# Mutations in an antibody Fv designed against a UPF0033 domain-containing protein

Target, a UPF0033 domain-containing protein from unclassified Nitrospirota: MRLDVKPDATVDTRGTYCPMPIVLAKQAIEKLAEGSVLQVFSDDDGVLKDFPDWCARTGHEYLGTVEEDGEYRSLIRRR

Starting Fv: VH: EVQLVESGGVLVKPGGSLKLSCAASGFTFRSAPMSWVRQTPEKRLEWVATILISGNTTYYTDDVKGRFTVSRDNARNNLFLQMSHLRSEDTGIYYCSRDDKKLKRTFWGRGTTLTVSS VL: DIQMTQSPTSLSVSVGETVTITCRISENIYNLLAWYQQKEGKSPQLLVYAASNLADGVPSRFSGSGSGTQYSLKINSLQSEDFGNYYCQHRVLYPSTFGGGTKVEIK

Predicted complex (target, then binder):
């Protein structure tokens, strides 16, 4: 599964809300080399739409999101 | 009507321990992140701790890390703050607060007063 | 940590005057700023959320403005019930912080 890819960096956006999950993920992924994988933690279910949409707009590869106990772990590959 | 009622604040000697409680009603407690905020005698507001909806993810201000533990009971709509190694600078009014993702529905309880003094 | 500087620390004003309170922040907070009013003996109450939106029931003489790193709360034609303490807060990430407060009192 693509969600078992080892992340190169992690950012915690839990306890924040729009626009902060995207803002923090963007700041983190811009520090990574192309092809690197960013793991993002969130607790806003809006990320299930917002991360794929953001990746589609920016060209980053959305690898997916796993939900556990109302929290989300997303993996995004910088392109 | 949203209500948040804090209790347990008393006079405690330095080094002591105390648990604060907050009873919540009028909203879906298990769907809201909850916070503790304190107000010092000088009237400054200081965020203390936040707990997310599952009860498994917590955040603390640096001064209280290792001394305070926030917890919640979603079945009984209660928020707690367990405090230990209390210091005089922990003195203040402790409010429980419902967090809101849009800030629009932030609500503060009535407060409970903790005094840490010899 | 995000630093917040609220000014002035206090104001002595008369009913009918216009008051402006400013909050400066050490980094962009993307309009994720709230203003609270605290009257003597009461808990803080939300006035403004997301920098410029009035909370329900707040009179239109209150307004919030600003962006980026500087935000203001304005009270036009201050009324006797408006005396008290005012605080800004950001909620952009943890740790969250409050401004130091502004005491608005009768001249």

The site comprised the target's Arg14 to Pro19 loop, strand residue Asp12, hydrophobic helix residues Met20 and Val23, and two acidic patches, Asp43 to Asp45 and Glu68 to Glu71. Binder residues are marked HC (heavy chain) or LC (light chain), and unmarked residues belong to the target. Numbering is sequential along each chain. All structures and outcomes were computed, and none was tested experimentally.

Each variant was made from and compared with the parent, the best design up to that point.

## 1. LC S96Y

LC S96Y, in CDR-L3, increased predicted affinity and was carried forward. The serine had no steady target contact, whereas the longer tyrosine reached the Gly15 backbone and formed a hydrogen bond, the likely source of the gain.

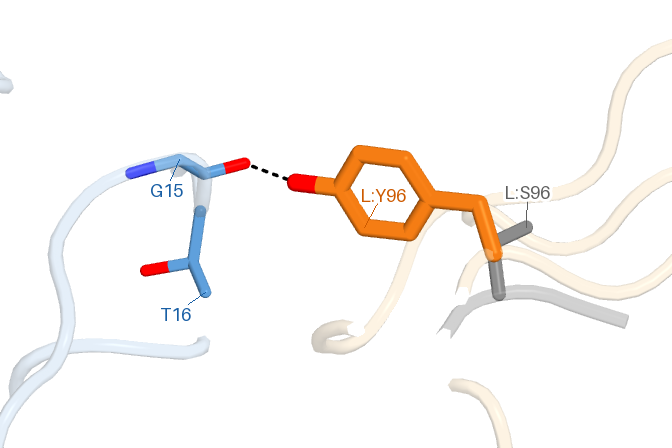
LC S96Y near Gly15 and Thr16, with the old side chain gray, the new one orange and target residues blue. These views use one predicted model apiece and draw its polar contacts as dashes; the text counts only contacts that most of the models share.

## 2. HC K101M

Predicted affinity decreased sharply with HC K101M, in CDR-H3, and the parent was kept. The lysine had hydrogen-bonded to the Asp43 backbone. Methionine, whose side chain cannot donate that bond, lay against Tyr17, apparently a poor exchange in this parent.

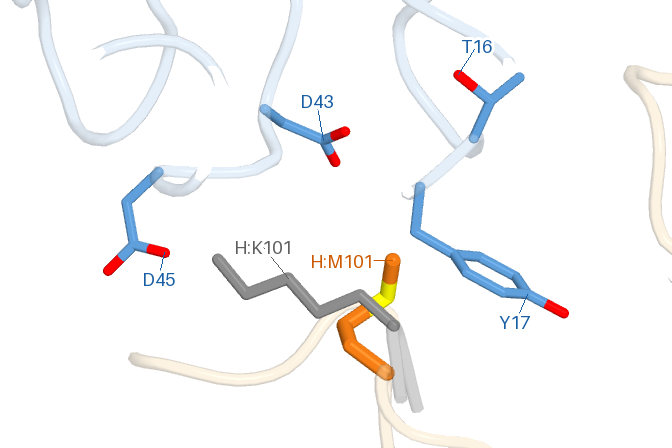
HC K101M with Thr16, Tyr17, Asp43 and Asp45.

## 3. LC L32N

LC L32N, in CDR-L1, decreased predicted affinity and was set aside. Leucine had packed against Met20, while the polar asparagine only grazed Tyr17 and Met20, suggesting a loss of useful hydrophobic contact.

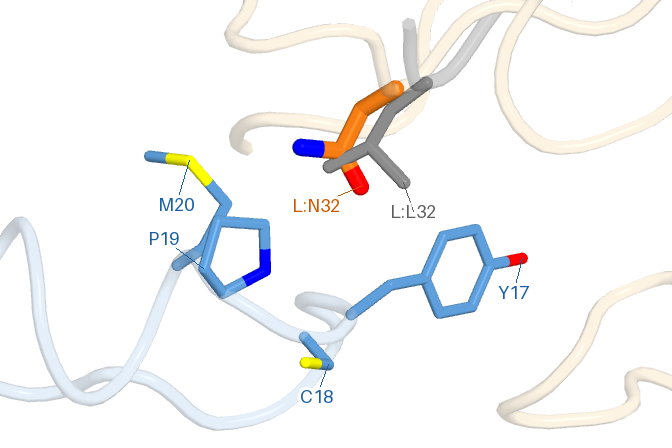
LC L32N beside Tyr17 to Met20.

## 4. LC V92L

LC V92L, in CDR-L3, decreased predicted affinity and was dropped. Valine had rested on Met20, but the larger leucine only brushed Thr16 and Met20. Packing shifted elsewhere too, with HC Leu52 leaving Asp43 and LC Tyr94 leaving Gly15, so the extra bulk may have disturbed the fit.

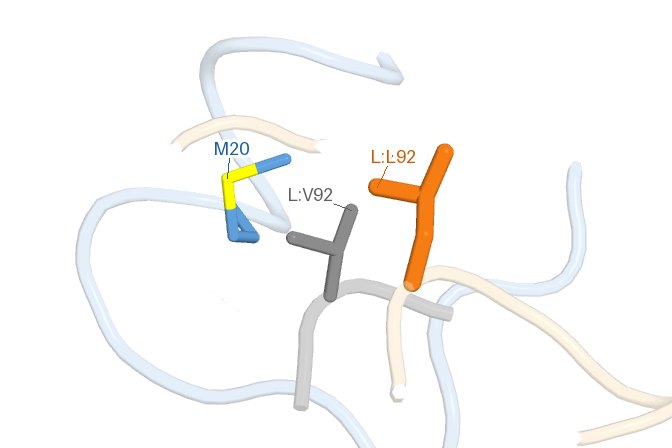
LC V92L next to Met20.

## 5. HC T57K and LC Y94F

Together, HC T57K and LC Y94F decreased predicted affinity, and neither was kept. In CDR-H2, HC Thr57 had hydrogen-bonded to Arg14 and Glu71. Lysine lost both bonds and placed a like charge near Arg14, while HC Tyr59 lost contact with Asp12. LC Phe94 preserved the packing on Gly15, making the lysine the likelier cause, though it was not tested alone.

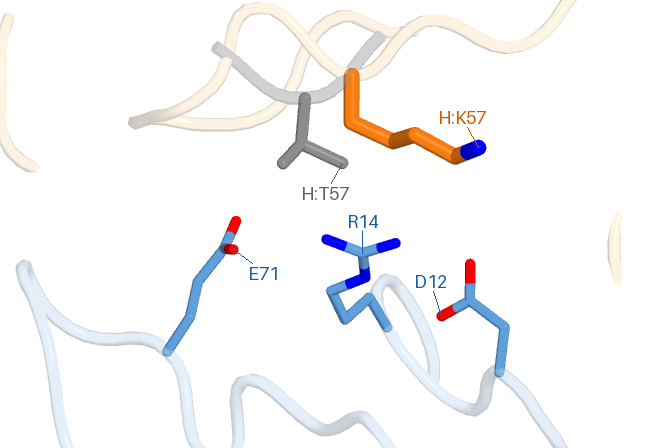
HC T57K with Asp12, Arg14 and Glu71.

## 6. HC N56R, HC K101M and LC L32N

Combining HC N56R, HC K101M and LC L32N greatly decreased predicted affinity, so the parent stood. The latter two replaced residues that had engaged the Asp43 backbone and Met20, and each had been unfavorable alone. The variant could not be placed reliably on the target, leaving its contacts unknown.

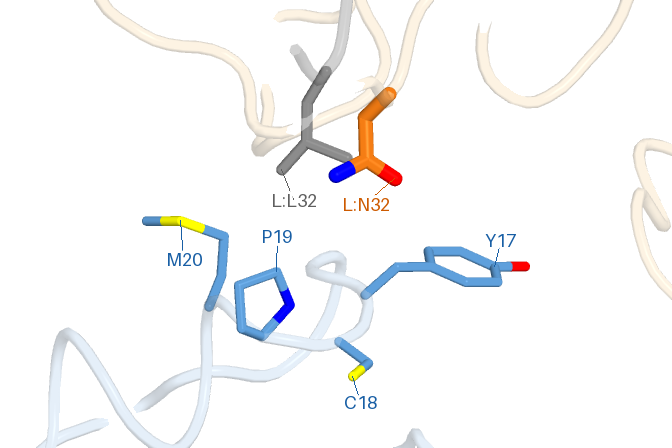
LC L32N with Tyr17, Cys18, Pro19 and Met20.

## 7. HC S54G, HC N56R and HC K101M

Predicted affinity decreased with HC S54G, N56R and K101M, and the variant was discarded. Glycine gave up the serine's faint contacts with Asp69 and Glu71. HC Arg56 formed a salt bridge with Asp69, where asparagine had made no steady contact, and HC Lys102 gained one with Asp44. These apparently did not offset the losses at Asp43, where HC Leu52 no longer packed and HC K101M traded the backbone bond for contact with Tyr17.

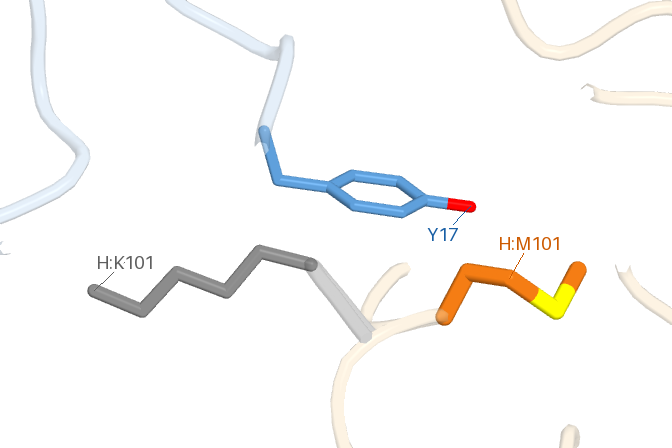
HC K101M near Tyr17, with the old binder laid onto the new pose.

## 8. HC N56R, LC L32N and LC R91Y

HC N56R with LC L32N and LC R91Y increased predicted affinity, giving a new parent. HC Arg56 again paired with Asp69, this time with HC Lys101 retained and packing against Asp43. LC Asn32 exchanged packing on Met20 for light contact along Tyr17 to Met20. LC Tyr91 grazed Gly15, where the arginine had no steady contact. The salt bridge plausibly helped, but no mutation's share was isolated.

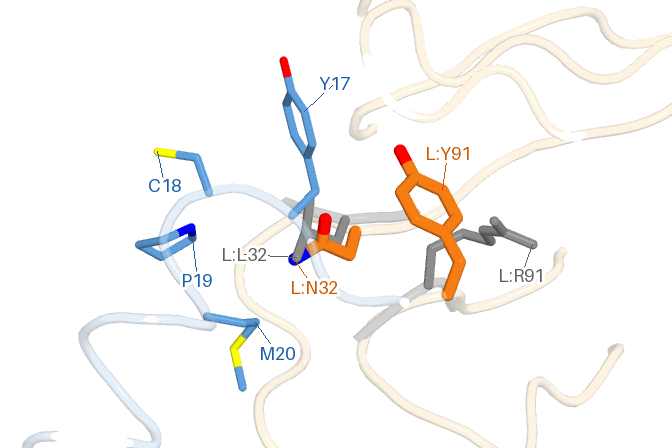
LC L32N and LC R91Y beside Tyr17 to Met20.

## 9. HC P33K, HC S54G and HC K101M

HC P33K, S54G and K101M increased predicted affinity, and all were carried forward. In CDR-H1, lysine replaced a proline with no steady contact, hydrogen-bonding to Tyr17 and forming a salt bridge with Asp43. HC Met101 lost the former lysine's bridge to Asp43 but held Tyr17 through packing and its own backbone hydrogen bond. HC Gly54 gave up a bond to Glu71, while HC Lys102 gained contacts with Tyr17 and Asp44.

Methionine may have become acceptable because HC Lys33 now supplied the positive charge at Asp43.

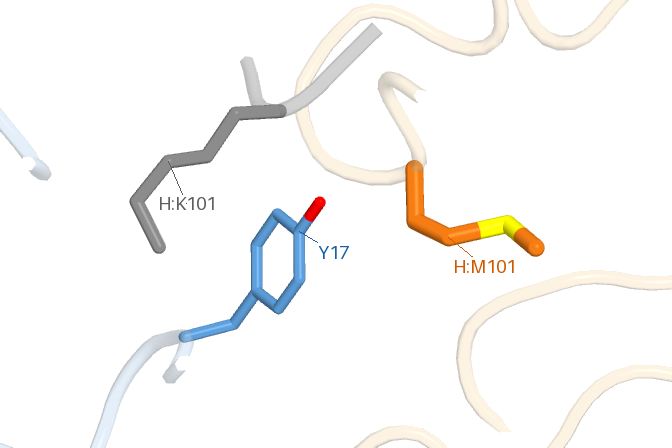
HC K101M against Tyr17, with the old binder superimposed on the new pose.

## 10. LC Y30N

LC Y30N, in CDR-L1, decreased predicted affinity and was not retained. The aromatic ring had covered Pro19, Met20 and Val23. Asparagine reached only Met20 and was probably too small and polar for this hydrophobic patch.

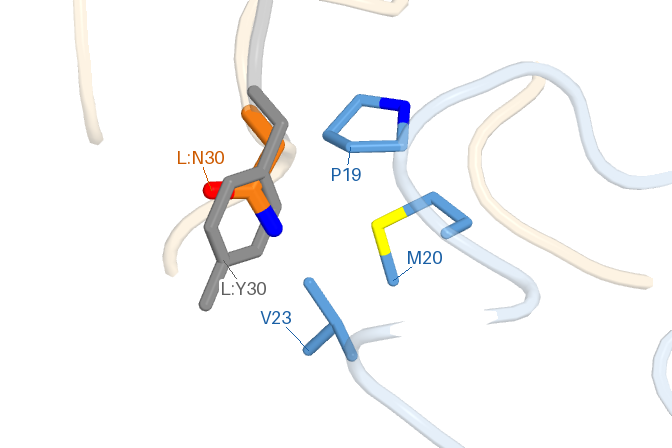
LC Y30N with Pro19, Met20 and Val23.

## 11. HC I53Q

Predicted affinity was essentially unchanged by HC I53Q, in CDR-H2, and the parent remained. Isoleucine had packed against Asp69 and Gly70, which glutamine only skimmed, suggesting that this packing contributed little.

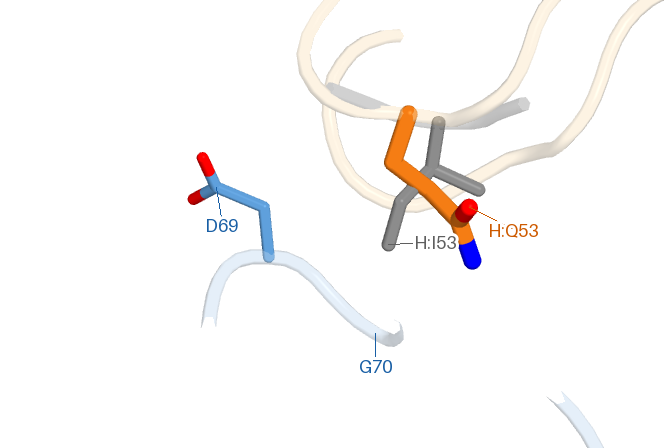
HC I53Q near Asp69 and Gly70.

## 12. HC I53V, LC L93Y and LC Y96T

A large decrease in predicted affinity followed HC I53V, LC L93Y and LC Y96T, and none was kept. Valine loosened the contact with Asp69 and Gly70, and LC position 93 stayed marginal. Threonine lost the hydrogen bond to the Gly15 backbone, and HC Tyr59 stopped packing on Arg14. Variants 1 and 11 pointed to LC Y96T as the likeliest cause, without proving it.

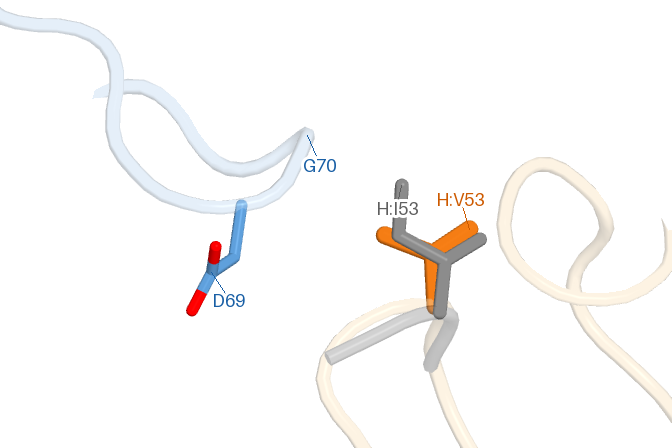
HC I53V beside Asp69 and Gly70.

## 13. HC D99F and LC V92G

HC D99F and LC V92G increased predicted affinity and entered the parent. HC position 99 only grazed Tyr17 before and after, and glycine gave up the valine's packing on Met20, so the mutated residues' contacts did not explain the gain. It may have been indirect, since HC Asp100 gained a hydrogen bond to Tyr17 and HC Tyr59 settled against Asp12.

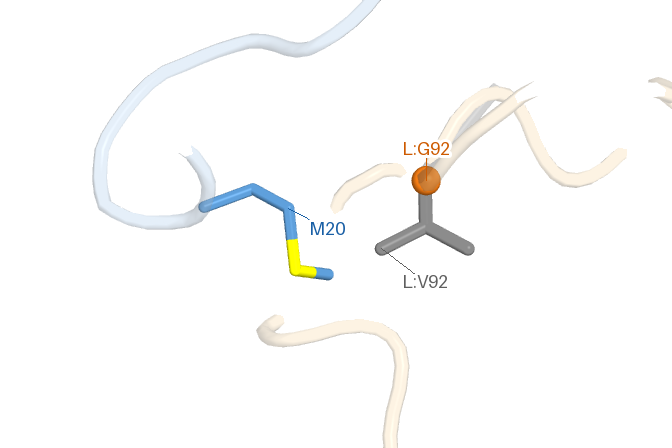
LC V92G next to Met20.

## 14. HC L52R

HC L52R, in CDR-H2, decreased predicted affinity sharply and was discarded. Leucine had packed against Arg14 and Glu71. Arginine formed salt bridges with Asp43 and Glu71 and bonded to the Gly70 backbone, but HC Ile53, HC Thr57 and HC Tyr59 lost packing on Asp69, Arg14 and Asp12, respectively. Disturbing these neighbors apparently cost more than the charge pairs returned.

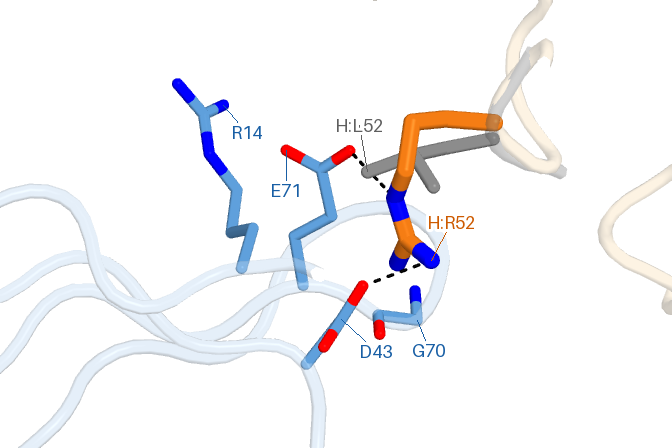
HC L52R among Arg14, Asp43, Gly70 and Glu71.

## 15. HC R56E, HC D100N and LC Y91E

With HC R56E, HC D100N and LC Y91E, predicted affinity decreased greatly, and the parent was kept. HC Arg56 had paired with Glu68 and Asp69, while HC Asp100 and LC Tyr91 had engaged Tyr17. No reliable binding geometry emerged for the variant, so repulsion between HC Glu56 and the acidic patch remained only a plausible explanation.

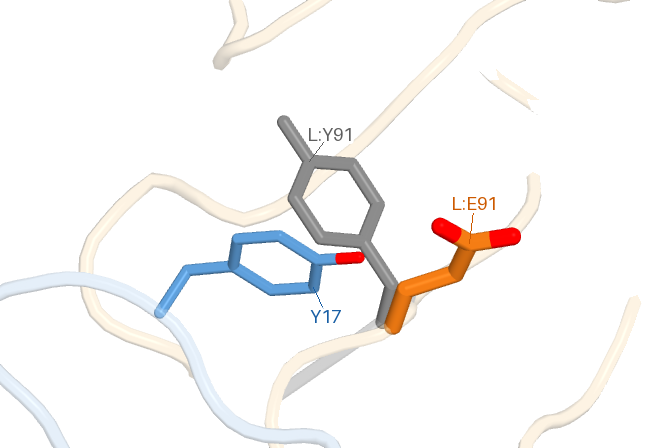
LC Y91E near Tyr17, with the variant laid onto the parent's pose.

## 16. LC G92Y

LC G92Y decreased predicted affinity and was dropped. Tyrosine packed against Met20, which glycine had only brushed, but HC Asp100 lost its bond to Tyr17 and CDR-H2 lost packing on Arg14 and Asp12. As with leucine, bulk here seemed to unsettle the wider interface.

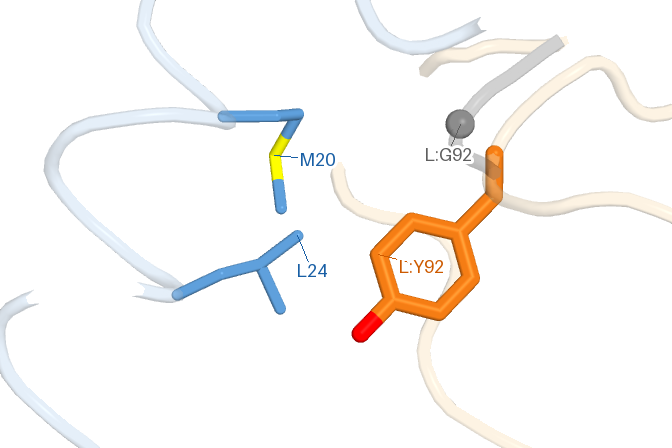
LC G92Y with Met20 and Leu24.

## 17. HC M101W and LC N32R

HC M101W and LC N32R produced a large decrease in predicted affinity, leaving the parent in place. Tryptophan still lay on Tyr17 but lacked the methionine's backbone hydrogen bond. Arginine bonded to the Cys18 backbone instead of that of Tyr17, and HC Asp100 also lost its bond to Tyr17. The larger side chains probably disrupted the network around this residue.

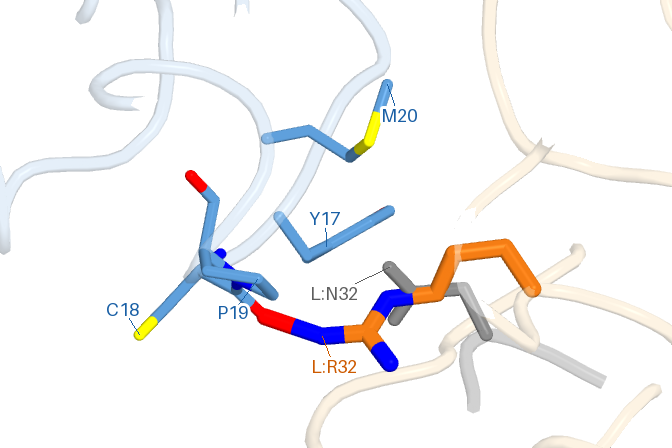
LC N32R beside Tyr17 to Met20.

## 18. LC Y30R and LC G92W

Predicted affinity decreased steeply with LC Y30R and LC G92W, and neither was retained. Arginine kept the tyrosine's contacts with Met20 and Val23 but lost Pro19. Tryptophan added packing on Met20, while HC Tyr59 lost packing on Asp12. Variants 10 and 16 suggested that both mutations could have contributed.

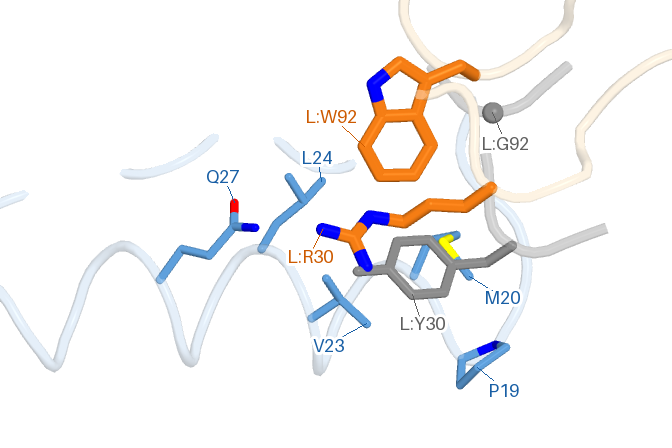
LC Y30R and LC G92W with Pro19, Met20, Val23, Leu24 and Gln27.

## The final design

Variant 13 was the best overall, with a confidently modelled interface and a large increase in predicted affinity over the start. It carried HC P33K, S54G, N56R, D99F and K101M, together with LC L32N, R91Y, V92G and S96Y.

Final Fv: VH: EVQLVESGGVLVKPGGSLKLSCAASGFTFRSAKMSWVRQTPEKRLEWVATILIGGRTTYYTDDVKGRFTVSRDNARNNLFLQMSHLRSEDTGIYYCSRFDMKLKRTFWGRGTTLTVSS VL: DIQMTQSPTSLSVSVGETVTITCRISENIYNNLAWYQQKEGKSPQLLVYAASNLADGVPSRFSGSGSGTQYSLKINSLQSEDFGNYYCQHYGLYPYTFGGGTKVEIK

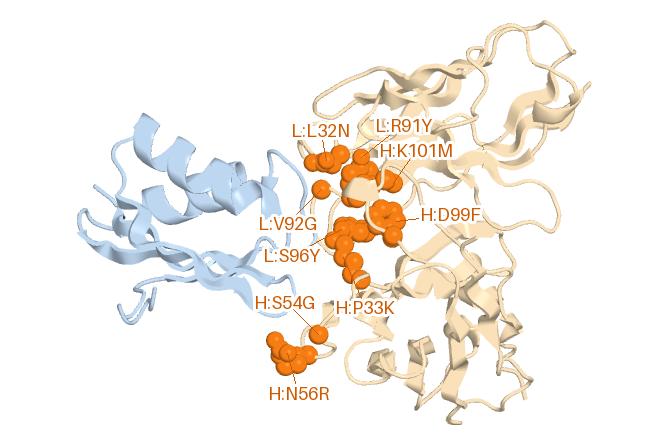
The final complex, with the target pale blue, the binder pale orange and side chains that differ from the start as orange spheres.

## What the predictions favored

The predictions favored surrounding Tyr17 with packing from HC Met101, HC Lys102 and LC Tyr91, and with hydrogen bonds from HC Lys33, HC Asp100, LC Asn32 and the HC Met101 backbone. The acidic patches suited well-placed positive charges: HC Lys33 at Asp43, HC Lys102 at Asp44 and Asp45, and HC Arg56 at Glu68 and Asp69. Tyrosine was preferred at LC position 30 to cover the hydrophobic patch and at LC position 96 to reach the Gly15 backbone. HC Leu52, HC Thr57, HC Tyr59 and LC Tyr94 supplied uncharged packing around Arg14.

The predictions disfavored positive charge at HC positions 52 and 57, bulk at LC position 92, and combinations that put acids at HC 56 and LC 91 or enlarged HC 101 and LC 32. They also argued against judging a mutation in only one setting: HC K101M and LC L32N each decreased predicted affinity alone, yet both entered the best design alongside other mutations.